# Molecular recognition of an acylphosphatase by a nanobody

The surface covered by this nanobody, on an acylphosphatase from Alphaproteobacteria, comprises charged stretches of two helices, neighbouring strands and loops, and the N-terminal tail.

Target sequence: MSAPDENRIARHLLIRGRVQGVGFRYWAASEAERRGLAGWVRNRRDGAVELVAAGPAEVVEDFVAACRRGPFRARVDRVEIDAAGEAERANMSADGSFAVLHTI

Starting nanobody: QVQLVESGGGLVQPGRSLRLSCAASGYTLSEWATAWYRQAPGKQRELVASIYISGYTQYADSVKGRFTISRDNGKNTVYLQMNSLKPEDTAVYYCNVIKLGYWGQGTQVTVSS

Here is the predicted structure of the unmutated complex.
């Protein structure tokens, strides 16, 4: 028996500002891994950083707060947050890791 | 090199207590989400208790109220206090960073009359 998935959520974030080319994806992946979160991060061609983070709700909310601050070199102007849909969750790794995906 | 070493297991009678220890070298446990897992013969390894960097904890339903996970940052050690032990708790217990695939030898807990 594995631990129940009680209080697990998946959030989808679009992060806008000076957020590409400043180490955001590496920083986000490291922060997610340290927190035990599954998900992924990628750059978008419109300049945003897009990510999904999944795990216990309190842990995900803490990670979202960290993303609003971002790494030292970033300027986060806004974070658009919603529940991760089926398509966004489908990009998650089966092993529960937090992956850096290709730019789209 | 990262190493995790479990200790504190043993043979105990039902209703008794044990405290398991997970000592780490090569990284700082307080900076990573850490968990205790267990595997009984013929069963899949299961998550028992988690402690997150914020201090938030979670427990499997089967151990809630009886087991407590904790962390001593000064000793770089995570503990599992197991009270009111039952024969169903018999298993090899492992600690691990939730995202890392490092598995040590574990520590055997046997609860038997």
């Amino acid at each position: 028996m594995s631990a129940p998935d009680e209080n697990r959520i998946a959030r989808h974030l679009l992060i806008r500002g000076r957020v590409q080319g400043v180490g955001f994806r590496y920083w986000a992946a490291s922060e997610a891994e340290r927190r035990g979160l599954a998900g992924w991060v990628r750059n978008r061609r419109d300049g945003a950083v897009e990510l999904v983070a999944a795990g216990p709700a309190e842990v995900v909310e803490d990670f979202v707060a960290a993303c609003r601050r971002g790494p030292f070199r970033a300027r986060v102007d806004r974070v658009e947050i919603d529940a991760a849909g089926e398509a966004e969750r489908a990009n998650m790794s089966a092993d529960g890791s937090f992956a850096v995906l290709h730019t789209i | 090199q990262v190493q995790l070493v479990e200790s504190g297991g043993g043979l105990v009678q039902p209703g008794r207590s044990l405290r398991l220890s997970c000592a780490a070298s090569g990284y700082t446990l307080s900076e990573w989400a850490t968990a205790w897992y267990r595997q009984a013969p013929g069963k899949q390894r299961e998550l028992v208790a988690s402690i997150y960097i914020s201090g938030y904890t979670q427990y499997a339903d089967s151990v809630k109220g009886r087991f407590t996970i904790s962390r001593d940052n000064g000793k770089n050690t995570v503990y599992l206090q197991m009270n009111s032990l039952k024969p169903e708790d018999t298993a090899v217990y492992y600690c691990n960073v939730i995202k890392l695939g490092y598995w040590g030898q574990g520590t055997q807990v046997t609860v038997s009359s």

Residues are numbered sequentially along each chain, not by an antibody scheme. Structures and outcomes alike are computed, not measured in an assay. Every substitution is in the binder, and each mutant is built on and compared with the current lead, initially the starting nanobody.

## 1. K99M

The binder's K99, in CDR3, rests against target E33, G36 and L37 and hydrogen-bonds to the backbone of target L37 and G96. For binding, K99M is predicted to be detrimental. No reliable pose emerges. Methionine keeps lysine's reach but lacks its amino group, whose hydrogen bonds may matter in this background.

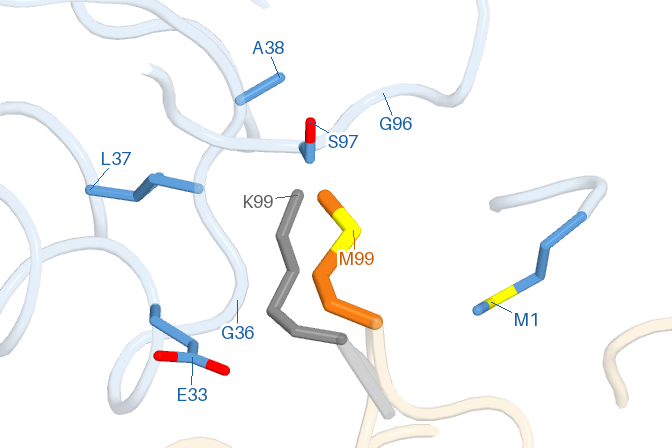
K99M near target E33, G36, L37 and G96, with the old side chain gray, the new one orange and target residues blue. Here and below, any dashes link polar atoms that lie close in one sampled model; some don't hold up in repeat predictions, and the text doesn't count them.

## 2. Y52N/K99L

The binder's Y52, in CDR2, covers target P56 and V59, while K99 bonds to the target backbone. The sequence containing Y52N/K99L is predicted to bind far more loosely, and its placement is uncertain. Losing an aromatic cover for two nonpolar residues could contribute, as could losing the lysine.

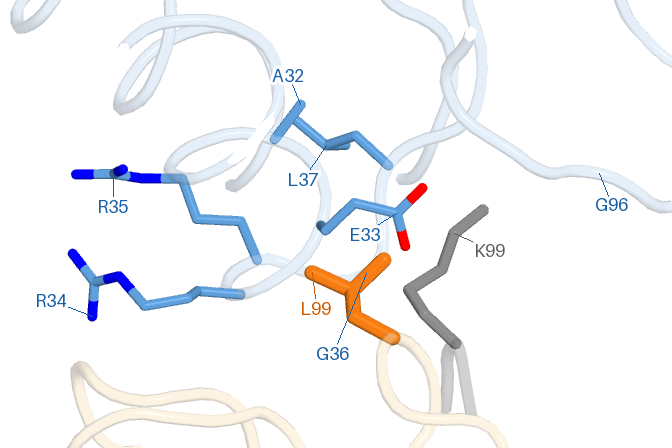
K99L near target E33, G36 and L37, superimposed on the earlier design's pose.

## 3. W32E/A33Y/I98T

In CDR1, W32 lies against target E33 and R34, and A33 touches target R35 while sharing a backbone hydrogen bond with R34. CDR3's I98 meets target G36. What W32E/A33Y/I98T produces is much weaker predicted binding, without a dependable pose. Glutamate may be repelled by target E33, and tyrosine may crowd the close backbone approach.

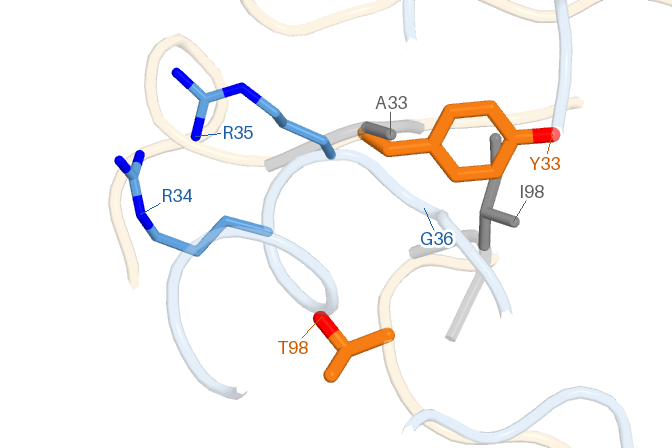
A33Y and I98T near target R34, R35 and G36, overlaid on the earlier pose.

## 4. S54N

The binder's S54, in CDR2, makes no lasting target contact. With S54N, the binder is predicted to grip better, and this mutant becomes the current lead. Asparagine hydrogen-bonds to the backbone of target E58 and leans on D62, so its amide probably spans a gap that serine cannot. Binder Y56 also gains contact with target P56, although binder E31 loses a backbone hydrogen bond to target R34.

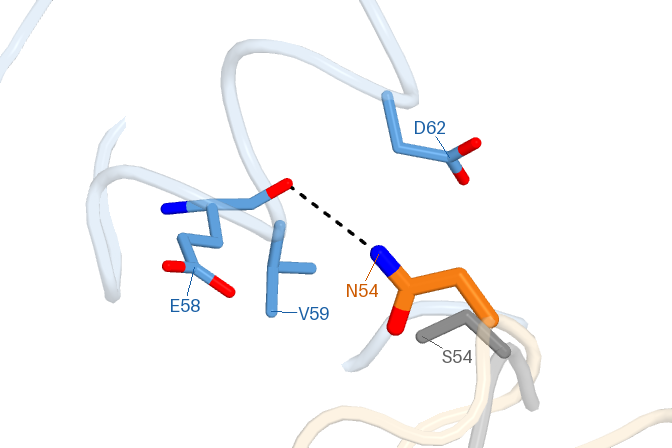
S54N beside target E58, V59 and D62.

## 5. I53D/N54S/Y56K

In CDR2, I53 touches target R35, N54 engages E58 and D62, and Y56 covers P56, E58 and V59. I53D/N54S/Y56K sharply reduces predicted affinity, leaving no credible pose. The new charges look complementary to target R35 and E58, but apparently cannot compensate for the lost packing and amide.

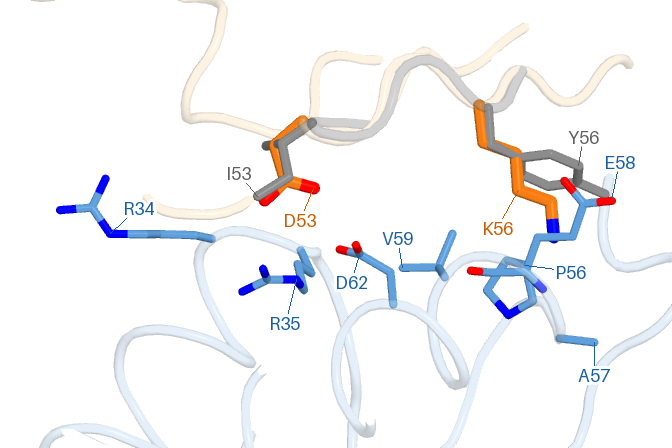
I53D and Y56K near target R35, P56, E58 and V59, placed on the earlier pose.

## 6. A33R/N54Q/Y56F

The binder's A33 adjoins target R34 and R35, while N54 and Y56 flank target E58. For binding, A33R/N54Q/Y56F is predicted to be strongly detrimental. The complex is poorly defined. A bulky cation beside two target arginines is a plausible cause, though none of the three substitutions is isolated.

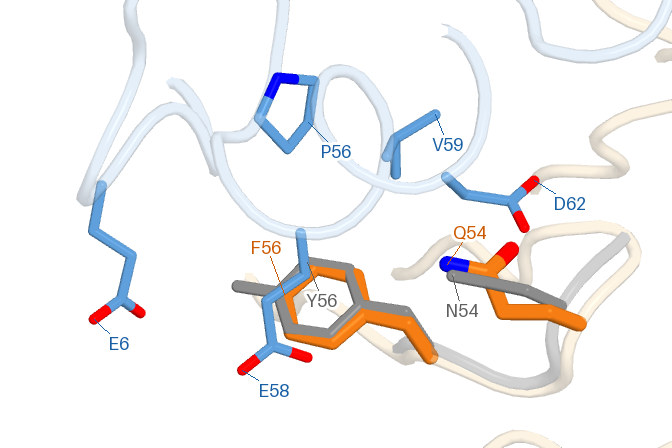
Y56F and N54Q near target P56, E58, V59 and D62, superimposed on the earlier pose.

## 7. I53E/I98M/K99F

The binder's I53 meets target R35, I98 grazes G36, and K99 bonds to the backbone of L37 and G96. The sequence containing I53E/I98M/K99F is expected to bind much more loosely. Its orientation is unresolved. Phenylalanine cannot reproduce lysine's hydrogen bonds, but the other changes may share responsibility.

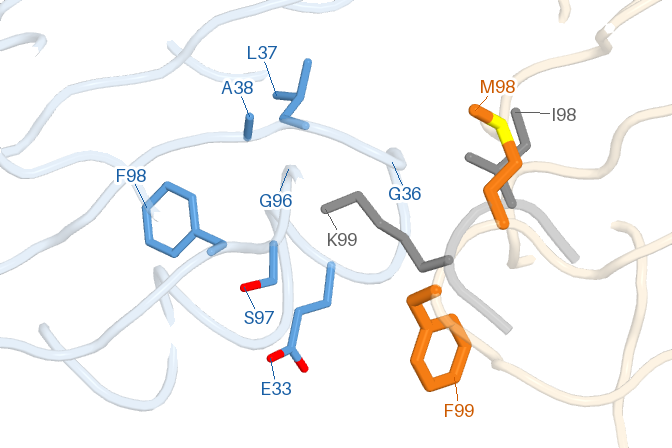
K99F and I98M near target E33, G36, L37 and G96.

## 8. N54E/Y56L

The binder's N54 contacts target E58 and D62, and Y56 spans target P56, E58 and V59. N54E/Y56L produces weaker predicted binding. The glutamate forms a salt bridge with target R35 but sits near the like-charged D62, and the leucine touches only E58. Binder I53 and Q58 gain contacts with target R34 and D5, respectively, yet repulsion and reduced coverage seem to prevail.

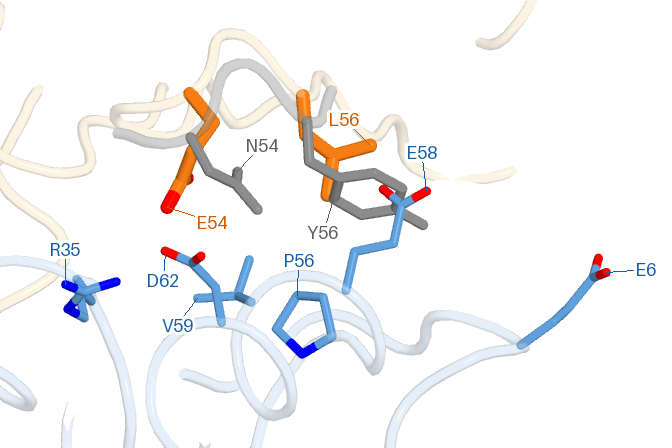
Y56L and N54E among target R35, P56, E58, V59 and D62.

## 9. I53V/N54K/Y59N

Within CDR2, I53 rests on target R35, N54 engages E58 and D62, and Y59 brushes P4. With I53V/N54K/Y59N, the modelled grip is far worse, and no convincing pose is found. Lysine suits the acidic surroundings in charge, but may fit less well than the compact amide.

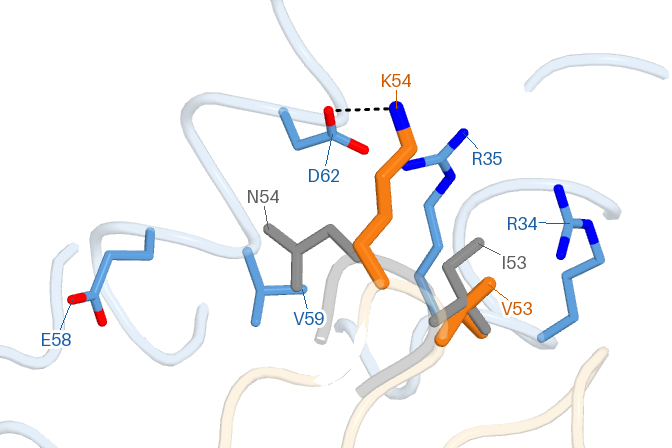
N54K and I53V near target R34, R35, E58 and D62.

## 10. Y52H/Y56F/Y59F

The binder's Y52 and Y56 share target P56 and V59, while Y59 skims target P4. Y52H/Y56F/Y59F greatly reduces computed affinity and leaves the docking uncertain. All three positions remain aromatic, so aromaticity alone appears insufficient. The smaller, more polar histidine may cover the nonpolar patch poorly.

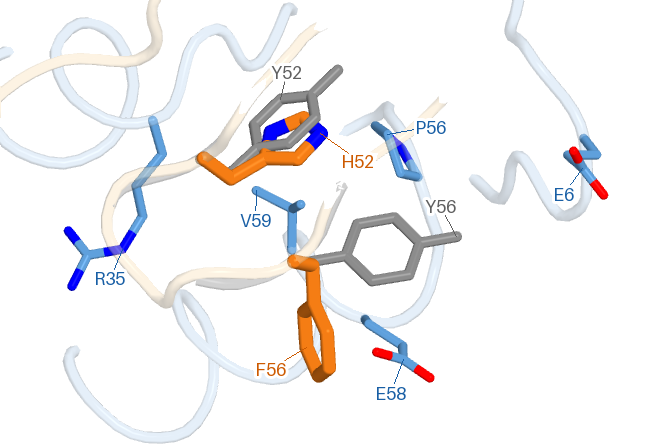
Y52H and Y56F near target P56, E58 and V59, overlaid on the earlier pose.

## 11. N54L

The binder's N54 bonds to the backbone of target E58 and abuts D62. For binding, N54L is predicted to be highly detrimental, with no trustworthy pose. Leucine resembles asparagine in size, so the likely problem is a nonpolar group, unable to hydrogen-bond, placed beside carboxylates.

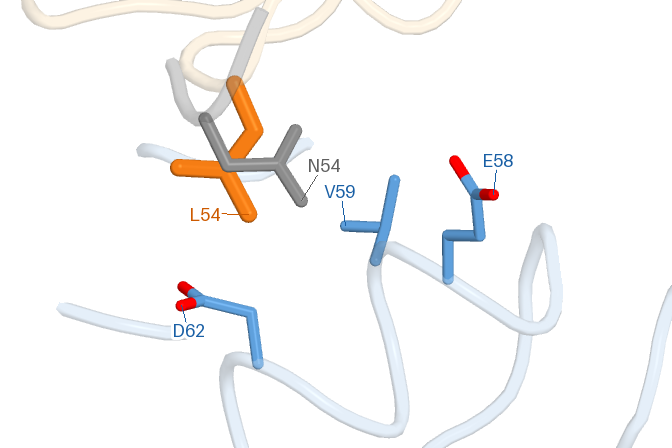
N54L beside target E58, V59 and D62.

## 12. E31G/K99Y

In the current lead, E31 forms a salt bridge with target R34, and K99 bonds to the backbone of target L37 and G96. The sequence containing E31G/K99Y is predicted to bind far more loosely and has no settled placement. Removing polar anchors from both CDR1 and CDR3 may be responsible.

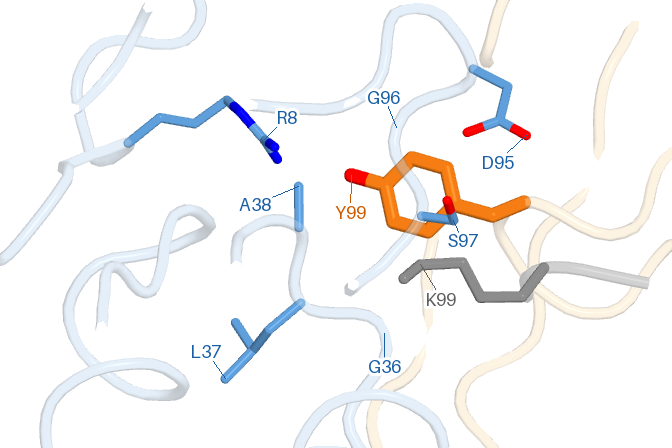
K99Y near target G36, L37, A38 and G96.

## 13. Y59S/L100R

The binder's Y59 only brushes target P4, and L100, in CDR3, has no regular target partner. Y59S/L100R produces tighter predicted binding and becomes the current lead. Neither new residue touches the target consistently, so the contacts do not explain the gain.

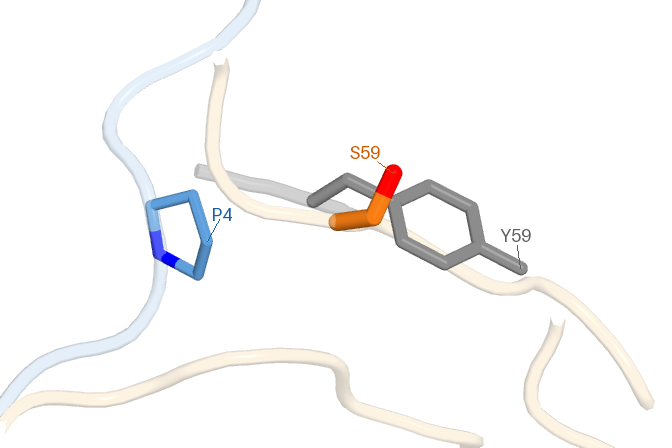
Y59S beside target P4.

## 14. A33T/Y52I/Y56N

The binder's A33 adjoins target R34 and R35, Y52 covers P56 and V59, and Y56 touches P56 and hydrogen-bonds to E58. With A33T/Y52I/Y56N, the binder is expected to grip much worse. No clear pose results. Both rings over target P56 are gone, and branched threonine may also hinder the backbone pairing.

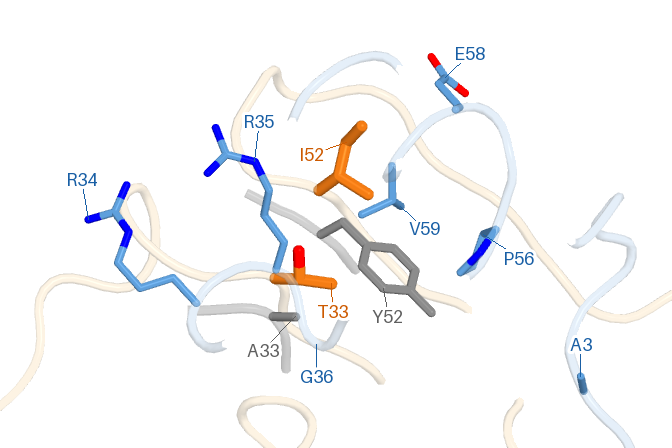
Y52I and A33T near target R34, R35, P56 and V59.

## 15. N54S/S59Y/K99Y

The binder's N54 engages target E58 and D62, S59 has no steady partner, and K99 touches target E33, G36 and L37 while bonding to the backbone of G96. N54S/S59Y/K99Y markedly reduces predicted affinity.

S54 loses its hold on the target, and Y59 just reaches target P4. Y99 spreads over target G36, L37, A38, G96 and S97, while binder I98 meets target G36 and binder R100 pairs with target E33. This broader contact apparently fails to offset the lost hydrogen bonds and the reversal of two earlier substitutions.

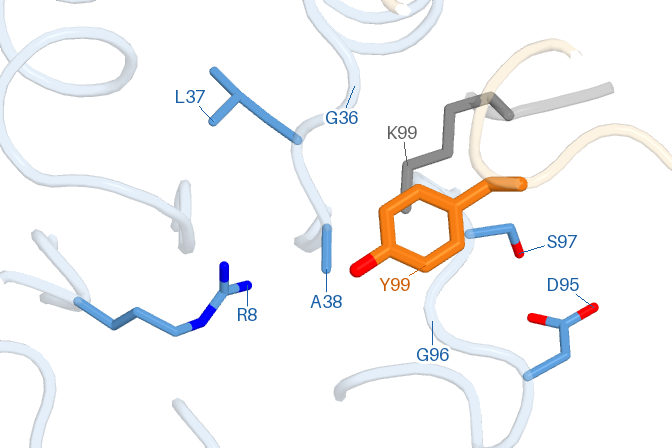
K99Y near target G36, L37, A38, G96 and S97.

## 16. I53P/G101P

The binder's I53 lies against target R35, whereas G101, in CDR3, makes no sustained contact. For binding, I53P/G101P is predicted to be beneficial, and both prolines pass into the current lead.

P53 keeps the contact with target R35, and P101 makes none. Binder K99 shifts from target E33 and L37 to rest on G96 and bond to the backbone of G36. Proline restricts backbone motion, so stiffer loops are a possible explanation, though neither substitution is tested alone.

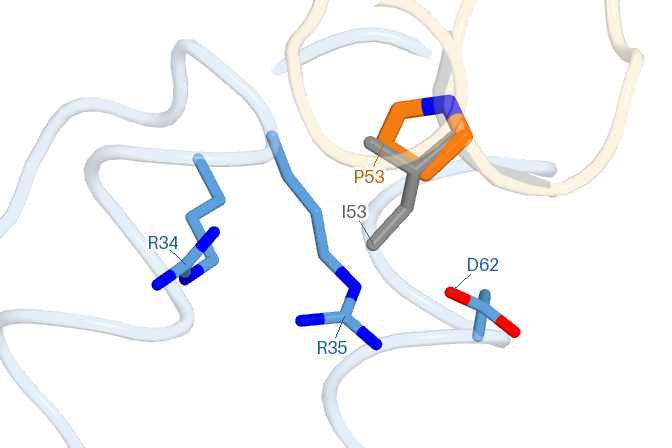
I53P near target R34, R35 and D62.

## 17. N54K

The binder's N54 now simply rests against target D62. The sequence containing N54K is predicted to bind more loosely. Lysine keeps that contact and adds a salt bridge to D62, so the contacts alone do not account for the loss. Desolvating and ordering a long, charged side chain may cost more than the ion pair returns.

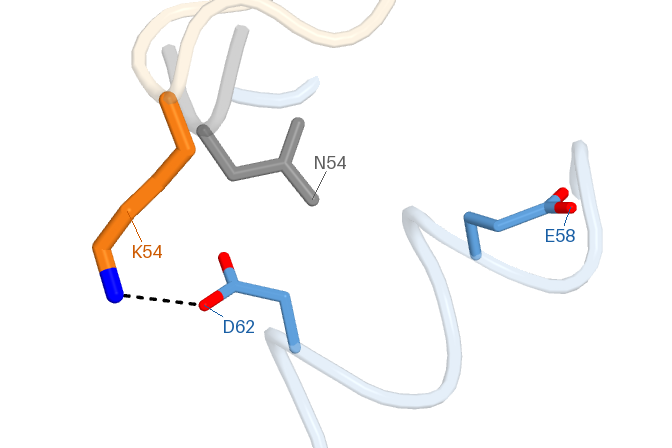
N54K beside target E58 and D62.

## 18. Y56F/S59G/K99M

The binder's Y56 touches and hydrogen-bonds to target E58, S59 grazes A3, and K99 rests on G96 while bonding to the backbone of G36. Y56F/S59G/K99M produces tighter predicted binding and becomes the current lead.

F56 covers target P56, E58 and V59, G59 brushes D5, and M99 lies along E33, G36 and L37. Binder R100 gains a salt bridge with target E33. Better packing and this ion pair may outweigh the lost hydrogen bonds. K99M alone was unfavorable in mutant 1, so its effect may depend on context, or its companions may supply the gain.

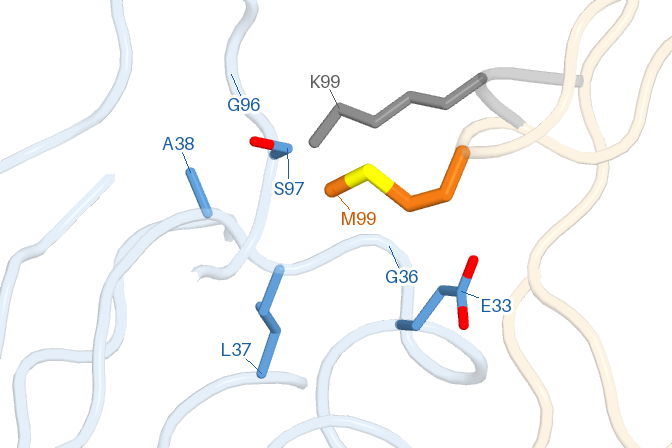
K99M near target E33, G36 and L37.

## What this target wants from a binder

The best design is mutant 18, which carries I53P/S54N/Y56F/Y59G/K99M/L100R/G101P relative to the start. Its interface is modelled with confidence, and its predicted binding is far stronger than the starting nanobody's.

Final sequence: QVQLVESGGGLVQPGRSLRLSCAASGYTLSEWATAWYRQAPGKQRELVASIYPNGFTQGADSVKGRFTISRDNGKNTVYLQMNSLKPEDTAVYYCNVIMRPYWGQGTQVTVSS

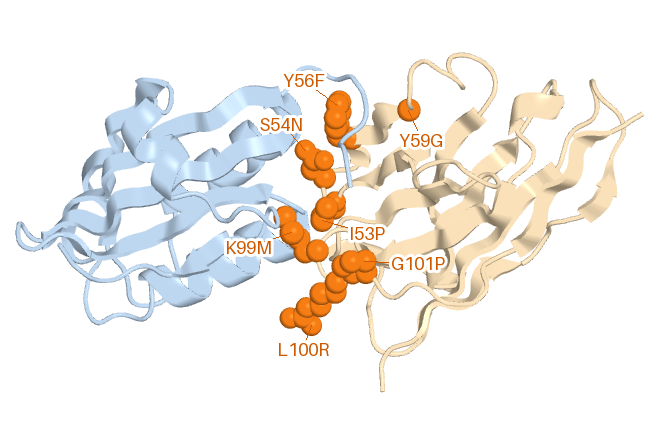
The final complex, with the target pale blue, the binder pale orange and side chains that differ from the start as orange spheres.

The predictions favor an intact CDR1 against the target's E33–R35 stretch: acidic E31 paired with R34, bulky W32 over E33 and R34, and small A33 where the backbones meet. In CDR2 they favor Y52 and an aromatic ring at 56 over target P56 and V59, with asparagine at 54 beside target D62. The evidence is clearest at position 54, where single substitutions place asparagine above serine, leucine and lysine.

In CDR3, they favor a long, flexible side chain at 99 along target G36 and L37: lysine in the starting background, or methionine in the final one, where R100 pairs with target E33. Prolines at 53 and 101 and a small residue at 59 accompany predicted gains, though only in combinations. Binder framework residues Y37, R45, L47 and D61 meet the target's N-terminal tail, with D61 close to the like-charged D5.

The predictions discourage enlarging binder position 33, removing the rings at 52 and 56, and placing an aromatic at 99, although each was tried only alongside other changes. They also caution against relying on charge matching: on this surface, a new salt bridge can accompany weaker predicted binding.